A nanobody starts out lying across a helix and a strand of an OsmC family protein from Bacillales. Residues are numbered sequentially along each chain, not by an antibody scheme.

Target: MKFTINDKNITGELGYGKLPVSPNDKAGYRPMELFVSSLAGCSGTVLWNILQKKRLGVKKIEAEVSVSRNPEEANRINTLTILAEVHADQALSKVQAAKVAELTVKNCGMIQSVIGSIDISYEVTFTGDSD

Starting design: QVQLVESGGGLVQAGDSLRVSCAGSGFTFDISSMGWFRQAPGKEREFVASIAPFGMTRYADSVRGRFTISRDNAESMMYLQMNSLKPEDTAVYYCAASKRPGLNFRRAELYDYWGQGTQVTVSS

Co-folded model of the target and the binder:
């Protein structure tokens, strides 16, 4: 994986294509956004696979990620929260959803790579039966 | 109303073992993340251990290998087995619970409910 840094931005040559990276959001994706995207993507894939095995009729998952940062430690991420909303034909109970959330965190390699430094909150909820 | 009640603290000698317990009521214990914190005199409260509802655990480096956190969801109890105790382990030990389901929280601000604490004193 090759990255070229110049006065405009950083360009990564990834398998899917070129990726512009920059602290300036007009010149590329910010490093924090890419970091969050890696965690959301990895955990979303794990969650999807777990739920497919349960035959719930999952149509999509919408995830929101928020972070808290520590300005005294170079603005590192202290806490990362993922709220995954599942759109499915059938819903899990609160206890079953909590178990799925814990399994997702446990089986997500990207989360497990940072879990020693970042406090992770992962919540799974279901939509479609609330209205 | 939520209650967390610690018990099992006491005075022991260095090298001894001690088990502290936390009884939870008034919330959904079986899907809550739980943790132990401690505070020595004149020091800030520090993280000791956490346990997710289905058994994922985390420990502070200072206690790893000596302390074991566990929970019994059917009885709404959490435990901290403390082996090979050192004078540096002397503190008030606090039980804490989060309203958020299911994760390995180290930071105290992620915990919504707190017990009154139980004193653990390790001599010489």
């Amino acid at each position: 994986m090759k990255f070229t840094i110049n006065d405009k931005n950083i360009t990564g040559e990834l398998g899917y294509g070129k990726l512009p990276v920059s602290p300036n959001d007009k010149a590329g994706y910010r490093p924090m956004e890419l970091f969050v995207s890696s965690l959301a993507g990895c955990s979303g894939t794990v969650l999807w696979n777990i739920l497919q095995k349960k035959r719930l009729g999952v149509k999509k998952i919408e995830a929101e990620v928020s972070v808290s940062r520590n300005p005294e430690e170079a603005n590192r991420i202290n806490t990362l929260t993922i709220l995954a909303e599942v759109h499915a034909d059938q819903a899990l109970s609160k206890v079953q959803a909590a178990k799925v959330a814990e399994l997702t965190v446990k089986n997500c390699g990207m989360i497990q790579s940072v879990i020693g430094s970042i406090d992770i909150s992962y919540e799974v909820t279901f939509t479609g039966d609330s209205d | 109303q939520v209650q967390l009640v610690e018990s099992g603290g006491g005075l022991v000698q260095a090298g001894d073992s001690l088990r502290v317990s936390c009884a939870g009521s008034g919330f959904t214990f079986d899907i809550s993340s739980m943790g132990w914190f401690r505070q020595a005199p004149g020091k800030e409260r520090e993280f000791v251990a956490s346990i997710a509802p289905f058994g994922m655990t985390r420990y502070a480096d200072s206690v790893r290998g000596r302390f074991t956190i566990s929970r019994d969801n059917a009885e709404s109890m959490m435990y901290l087995q403390m082996n090979s105790l050192k004078p540096e382990d002397t503190a008030v030990y606090y039980c804490a619970a989060s309203k958020r389901p299911g994760l390995n929280f180290r930071r105290a601000e992620l915990y919504d409910y707190w017990g009154q604490g139980t004193q653990v004193t390790v001599s010489s």

CDR1 and CDR2 meet the helix around target A98 and E102, while CDR3 follows the strand from target D119 to E123. All structures and binding changes here come from computation, not experiment. Each variant is compared with the parent sequence, the best design so far.

Problem: What does R58K/G102H/F105Y do to the starting design?

Solution: It is predicted to bind worse. In the parent, binder R58 hydrogen-bonds to the backbone of target I115 and G116, G102 grazes target E102, and F105 rests on target S121. Lysine may not replace arginine's bonds, but the variant cannot be placed reliably.

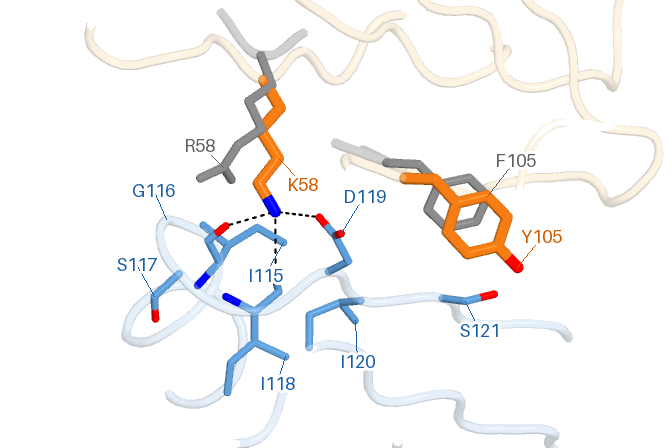
R58K and F105Y near target I115, G116 and S121, with old side chains gray, new ones orange and target residues blue. Each close-up shows one of several predicted models, with close polar atoms joined by dashes; a bond that most other predictions lack is treated as absent in the text.

Problem: How does A52T/L103F fare?

Solution: Predicted binding is worse. Binder A52 touches target E102, and binder L103 nestles between target V105 and the strand at I120 to Y122. Larger side chains might crowd these spots, though the new pose is uncertain.

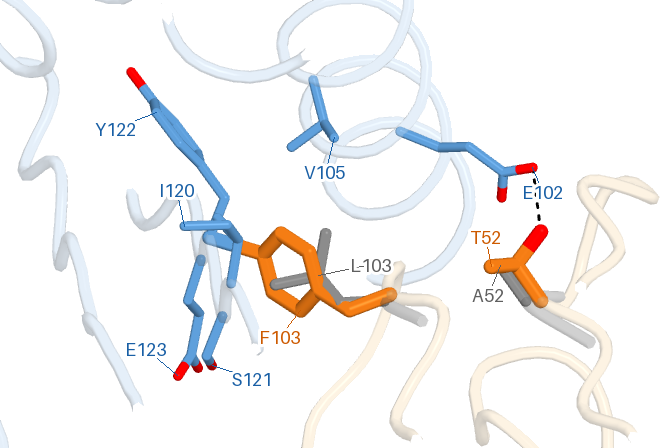
L103F and A52T near target E102, V105 and Y122.

Problem: What follows from F54L/L103Y/L110I?

Solution: This variant is predicted to bind worse. It shrinks binder F54, which covers target A98, K99 and E102, enlarges binder L103, and reshapes L110 against target T79 and D119. Without a dependable pose, the cause stays open.

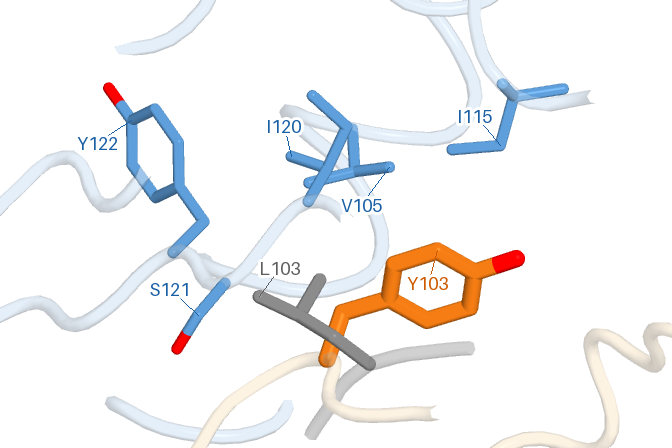
L103Y near target V105, I120 and Y122.

Problem: What about I31L/N104R?

Solution: The model expects worse binding. Binder I31 in CDR1 lies against target V95 and A98, and N104 against target I115. A long, charged arginine may suit that nonpolar neighbor poorly, but the new contacts are unresolved.

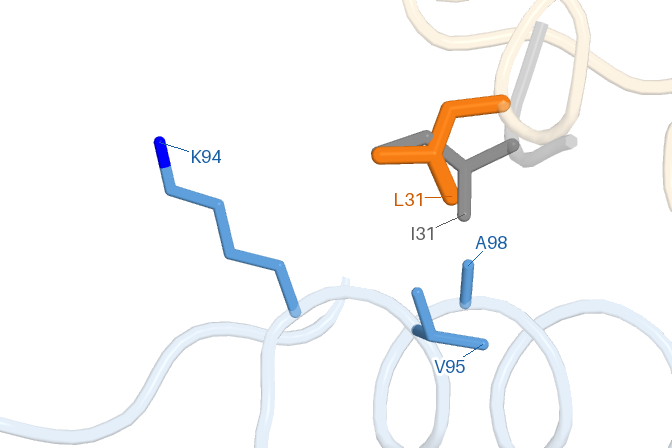
I31L near target K94, V95 and A98.

Problem: How does F54I/R106D compare?

Solution: It is predicted to bind worse, with no settled placement. Binder R106 bonds to the backbone of target G116 and S117. Aspartate removes a like charge near target R76 but may repel target D119, while isoleucine offers the helix less surface than phenylalanine.

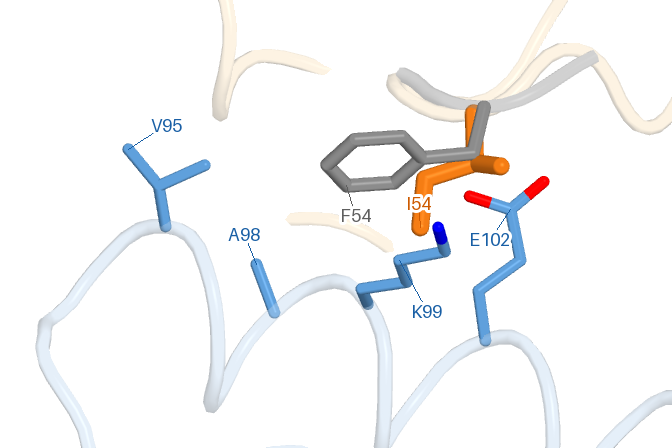
F54I, overlaid on the parent's pose, near target A98, K99 and E102.

Problem: What happens with A52P/F54K/L103H?

Solution: Worse binding is predicted. Proline constrains CDR2, lysine brings positive charge toward target K99, and histidine adds polarity beside target V105. Any could hurt, and the pose is too doubtful to say which.

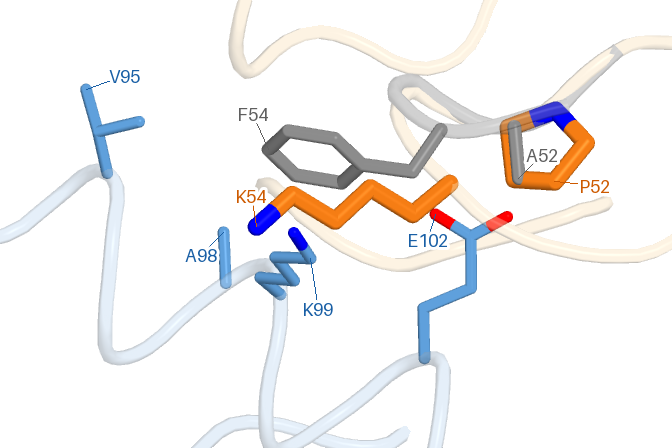
F54K and A52P, overlaid on the parent's pose, near target A98, K99 and E102.

Problem: Where does A52S/R107K/L110E lead?

Solution: It binds worse in the prediction. Binder R107 and L110 both lie against target D119, so a glutamate at 110 could be repelled. That is an inference from the parent, since the variant's position is unclear.

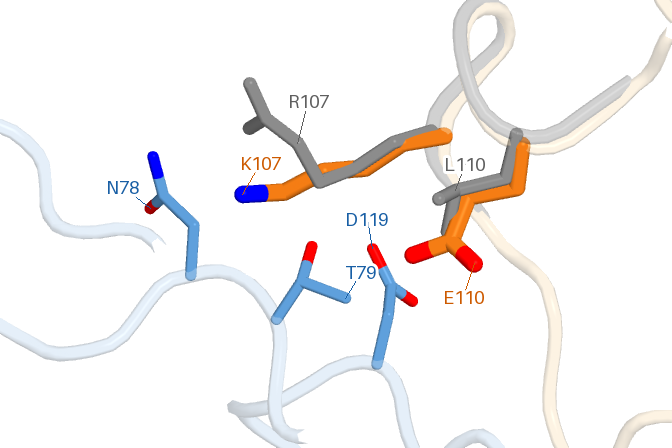
R107K and L110E, overlaid on the parent's pose, near target N78, T79 and D119.

Problem: And A52S/R106L/L110W?

Solution: Predicted binding is worse, and the pose unreliable. Leucine cannot make the side-chain hydrogen bonds of binder R106, and tryptophan may be too bulky beside target T79 and D119.

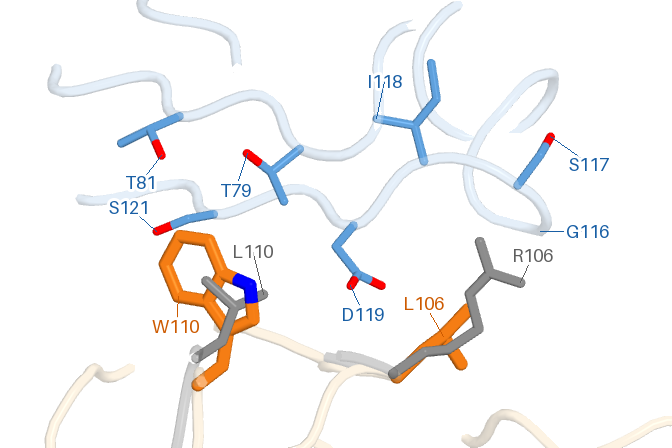
R106L and L110W near target T79, G116 and D119.

Problem: What does G55W/R106L do?

Solution: It is predicted to bind far better and becomes the parent sequence. Binder G55 offered just a backbone hydrogen bond to target E102. W55 keeps it and spreads over target K99, E102, L103 and K106, whose aliphatic portions suit a broad ring. Binder M56 also reaches target K106. Binder L106 retains only its backbone bond to target D119, so tryptophan is the likelier contributor, though neither edit is tested alone.

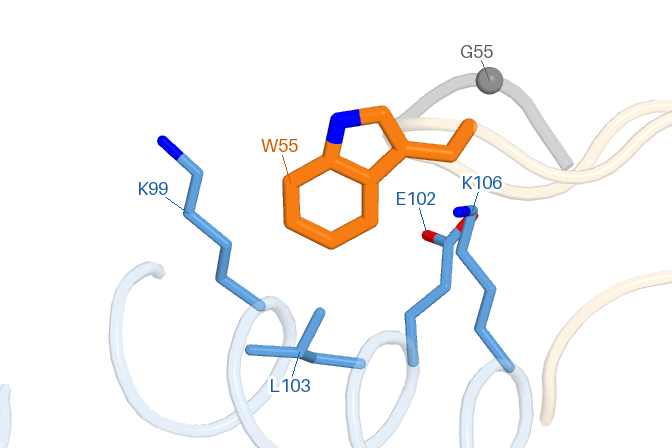
G55W near target K99, E102, L103 and K106.

Problem: How does L106R/L110N fare on this parent?

Solution: The model expects better binding, and both edits carry forward. Binder R106 regains its bond to the backbone of target G116. Where L110 merely touched target D119, N110 hydrogen-bonds to both T79 and D119, a natural fit for an amide. These gains apparently outweigh binder R107 losing its bond to target T79 and its salt bridge with D119.

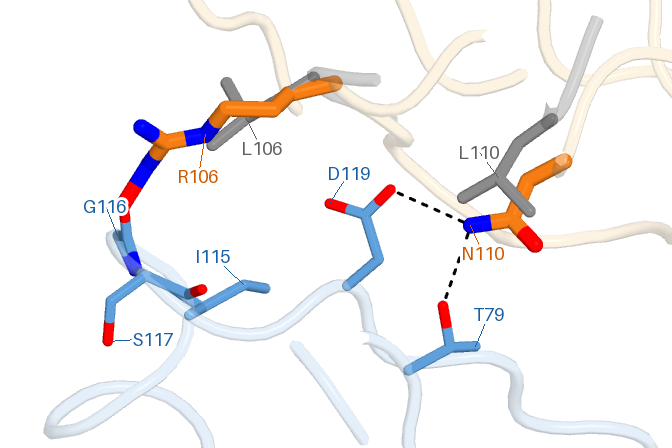
L106R and L110N near target T79, G116 and D119.

Problem: What is the effect of N104H/F105L/R107K?

Solution: Predicted binding is far worse. Binder H104 gains contact with target I115, but L105 only brushes the strand where F105 lay against target D119 and S121. Binder K107 loses arginine's hydrogen bond to target N78. Either loss could matter.

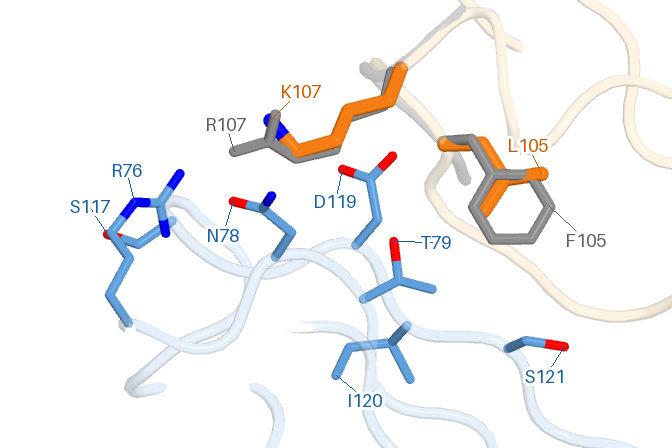
R107K and F105L near target N78, D119 and S121.

Problem: How about L103M/N110I?

Solution: This variant is predicted to bind worse. Binder M103 reaches target A101, E102, V105 and Y122, where leucine only skimmed the strand. However, I110 cannot make asparagine's hydrogen bonds to target T79 and D119, which plausibly costs more than the added packing returns.

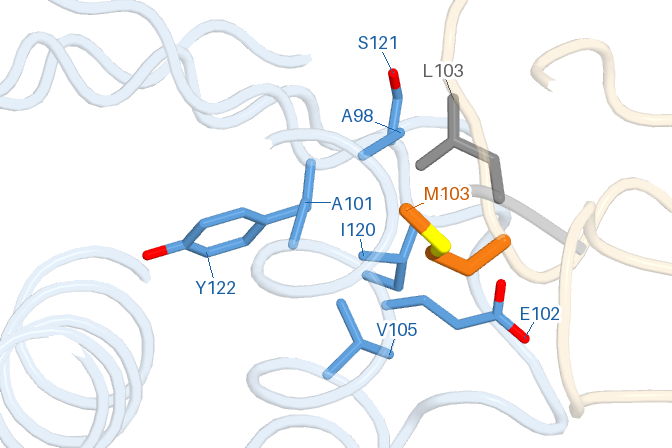
L103M near target A101, E102, V105 and Y122.

Problem: What comes of R58F/P101G/R106H?

Solution: Better binding is predicted, making this the parent sequence. Binder P101 only grazed the target, whereas G101 forms backbone hydrogen bonds with target Y122 and E123. Glycine's flexibility and free amide hydrogen may let CDR3 pair with the strand, and binder N104 now bonds to the backbone of target I120. Binder F58 still leans on target I115 without arginine's hydrogen bond, and H106 keeps only the backbone bond to target D119. No edit's share is isolated.

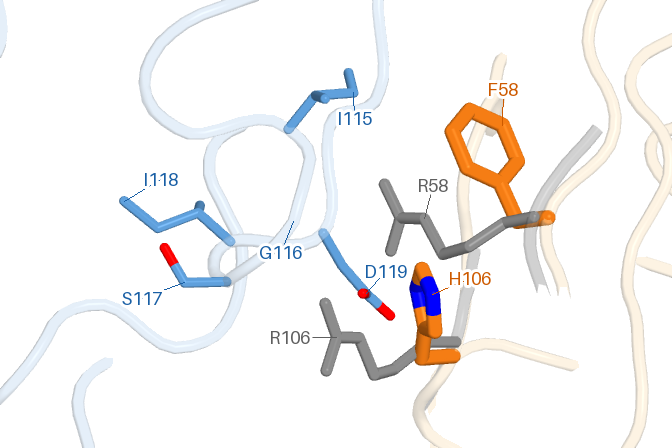
R106H and R58F near target I115, G116 and D119.

Problem: What does W55N/L103K do?

Solution: It is predicted to bind far worse, and no trustworthy pose emerges. Asparagine cannot cover the helix as binder W55 does, and lysine puts a charge where binder L103 meets target E102 and V105. Either could be responsible.

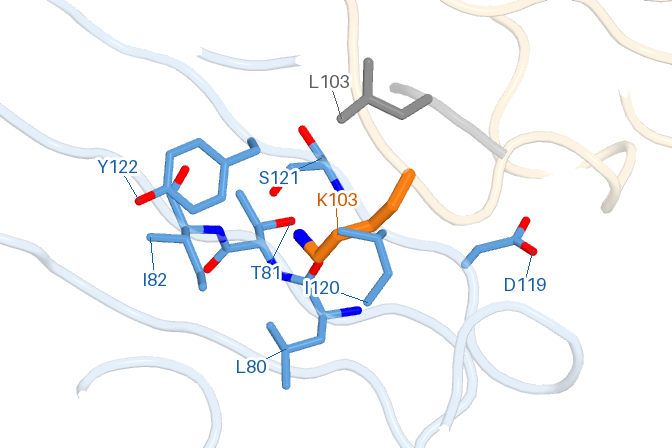
L103K, overlaid on the parent's pose, near target I120, S121 and Y122.

Problem: How does G102A/L103N/H106R compare?

Solution: Predicted binding is about the same, so the parent stays. Binder A102 settles against target A101 and E102, while N103 contacts target S121 instead of the helix. Backbone bonds to target Y122 and I120 shift from binder 101 and 103 to 102 and 104, perhaps preserving the strand pairing.

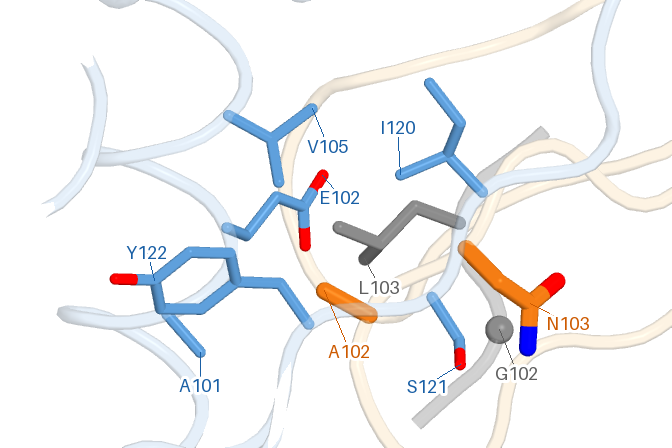
L103N and G102A near target A101, E102 and S121.

Problem: And G102A/H106R?

Solution: The prediction is essentially unchanged, and the parent is kept. Binder A102, like glycine, only brushes target I120 and S121. Binder R106 makes the same backbone bond to target D119 as histidine, suggesting that its side chain matters little here.

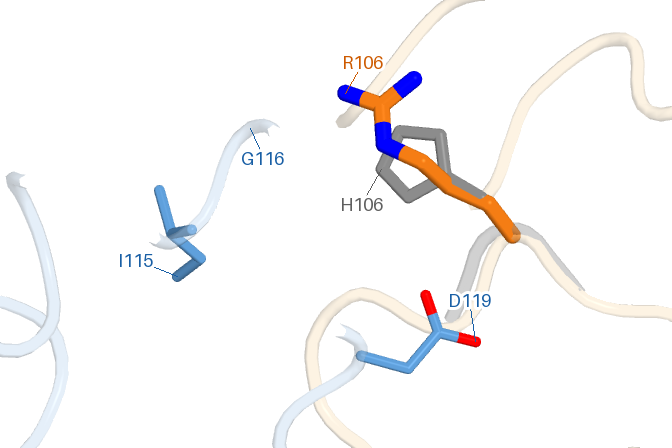
H106R near target I115, G116 and D119.

The best design overall carries G55W/R58F/P101G/R106H/L110N. It is predicted to bind far better than the start, with a confidently modelled interface.

Final design: QVQLVESGGGLVQAGDSLRVSCAGSGFTFDISSMGWFRQAPGKEREFVASIAPFWMTFYADSVRGRFTISRDNAESMMYLQMNSLKPEDTAVYYCAASKRGGLNFHRAENYDYWGQGTQVTVSS

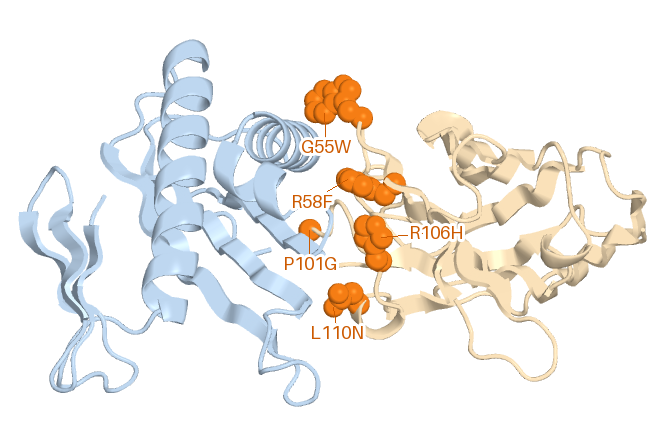
The final complex, with the target pale blue, the binder pale orange and side chains that differ from the start as orange spheres.

On the target's helix, from V95 to K106, the predictions favor broad nonpolar cover from binder I31, F54, W55 and M56, with backbone bonds from CDR2 to target E102. Nearby, binder F58 rests on target I115.

Along the target's strand, from D119 to E123, they favor backbone pairing with CDR3, with glycine at binder 101, asparagine at 104, an aromatic ring at 105, arginine at 107 and a hydrogen-bonding amide at 110 facing target T79 and D119. Binder 106 accepts histidine or arginine, and 103 tolerates asparagine in place of leucine, at least alongside G102A/H106R.

The predictions lean against shrinking the aromatics at binder 54, 55 or 105, putting rings or lysine at 103, and placing acids beside target D119. Those edits all come in combinations, so each warning is tentative.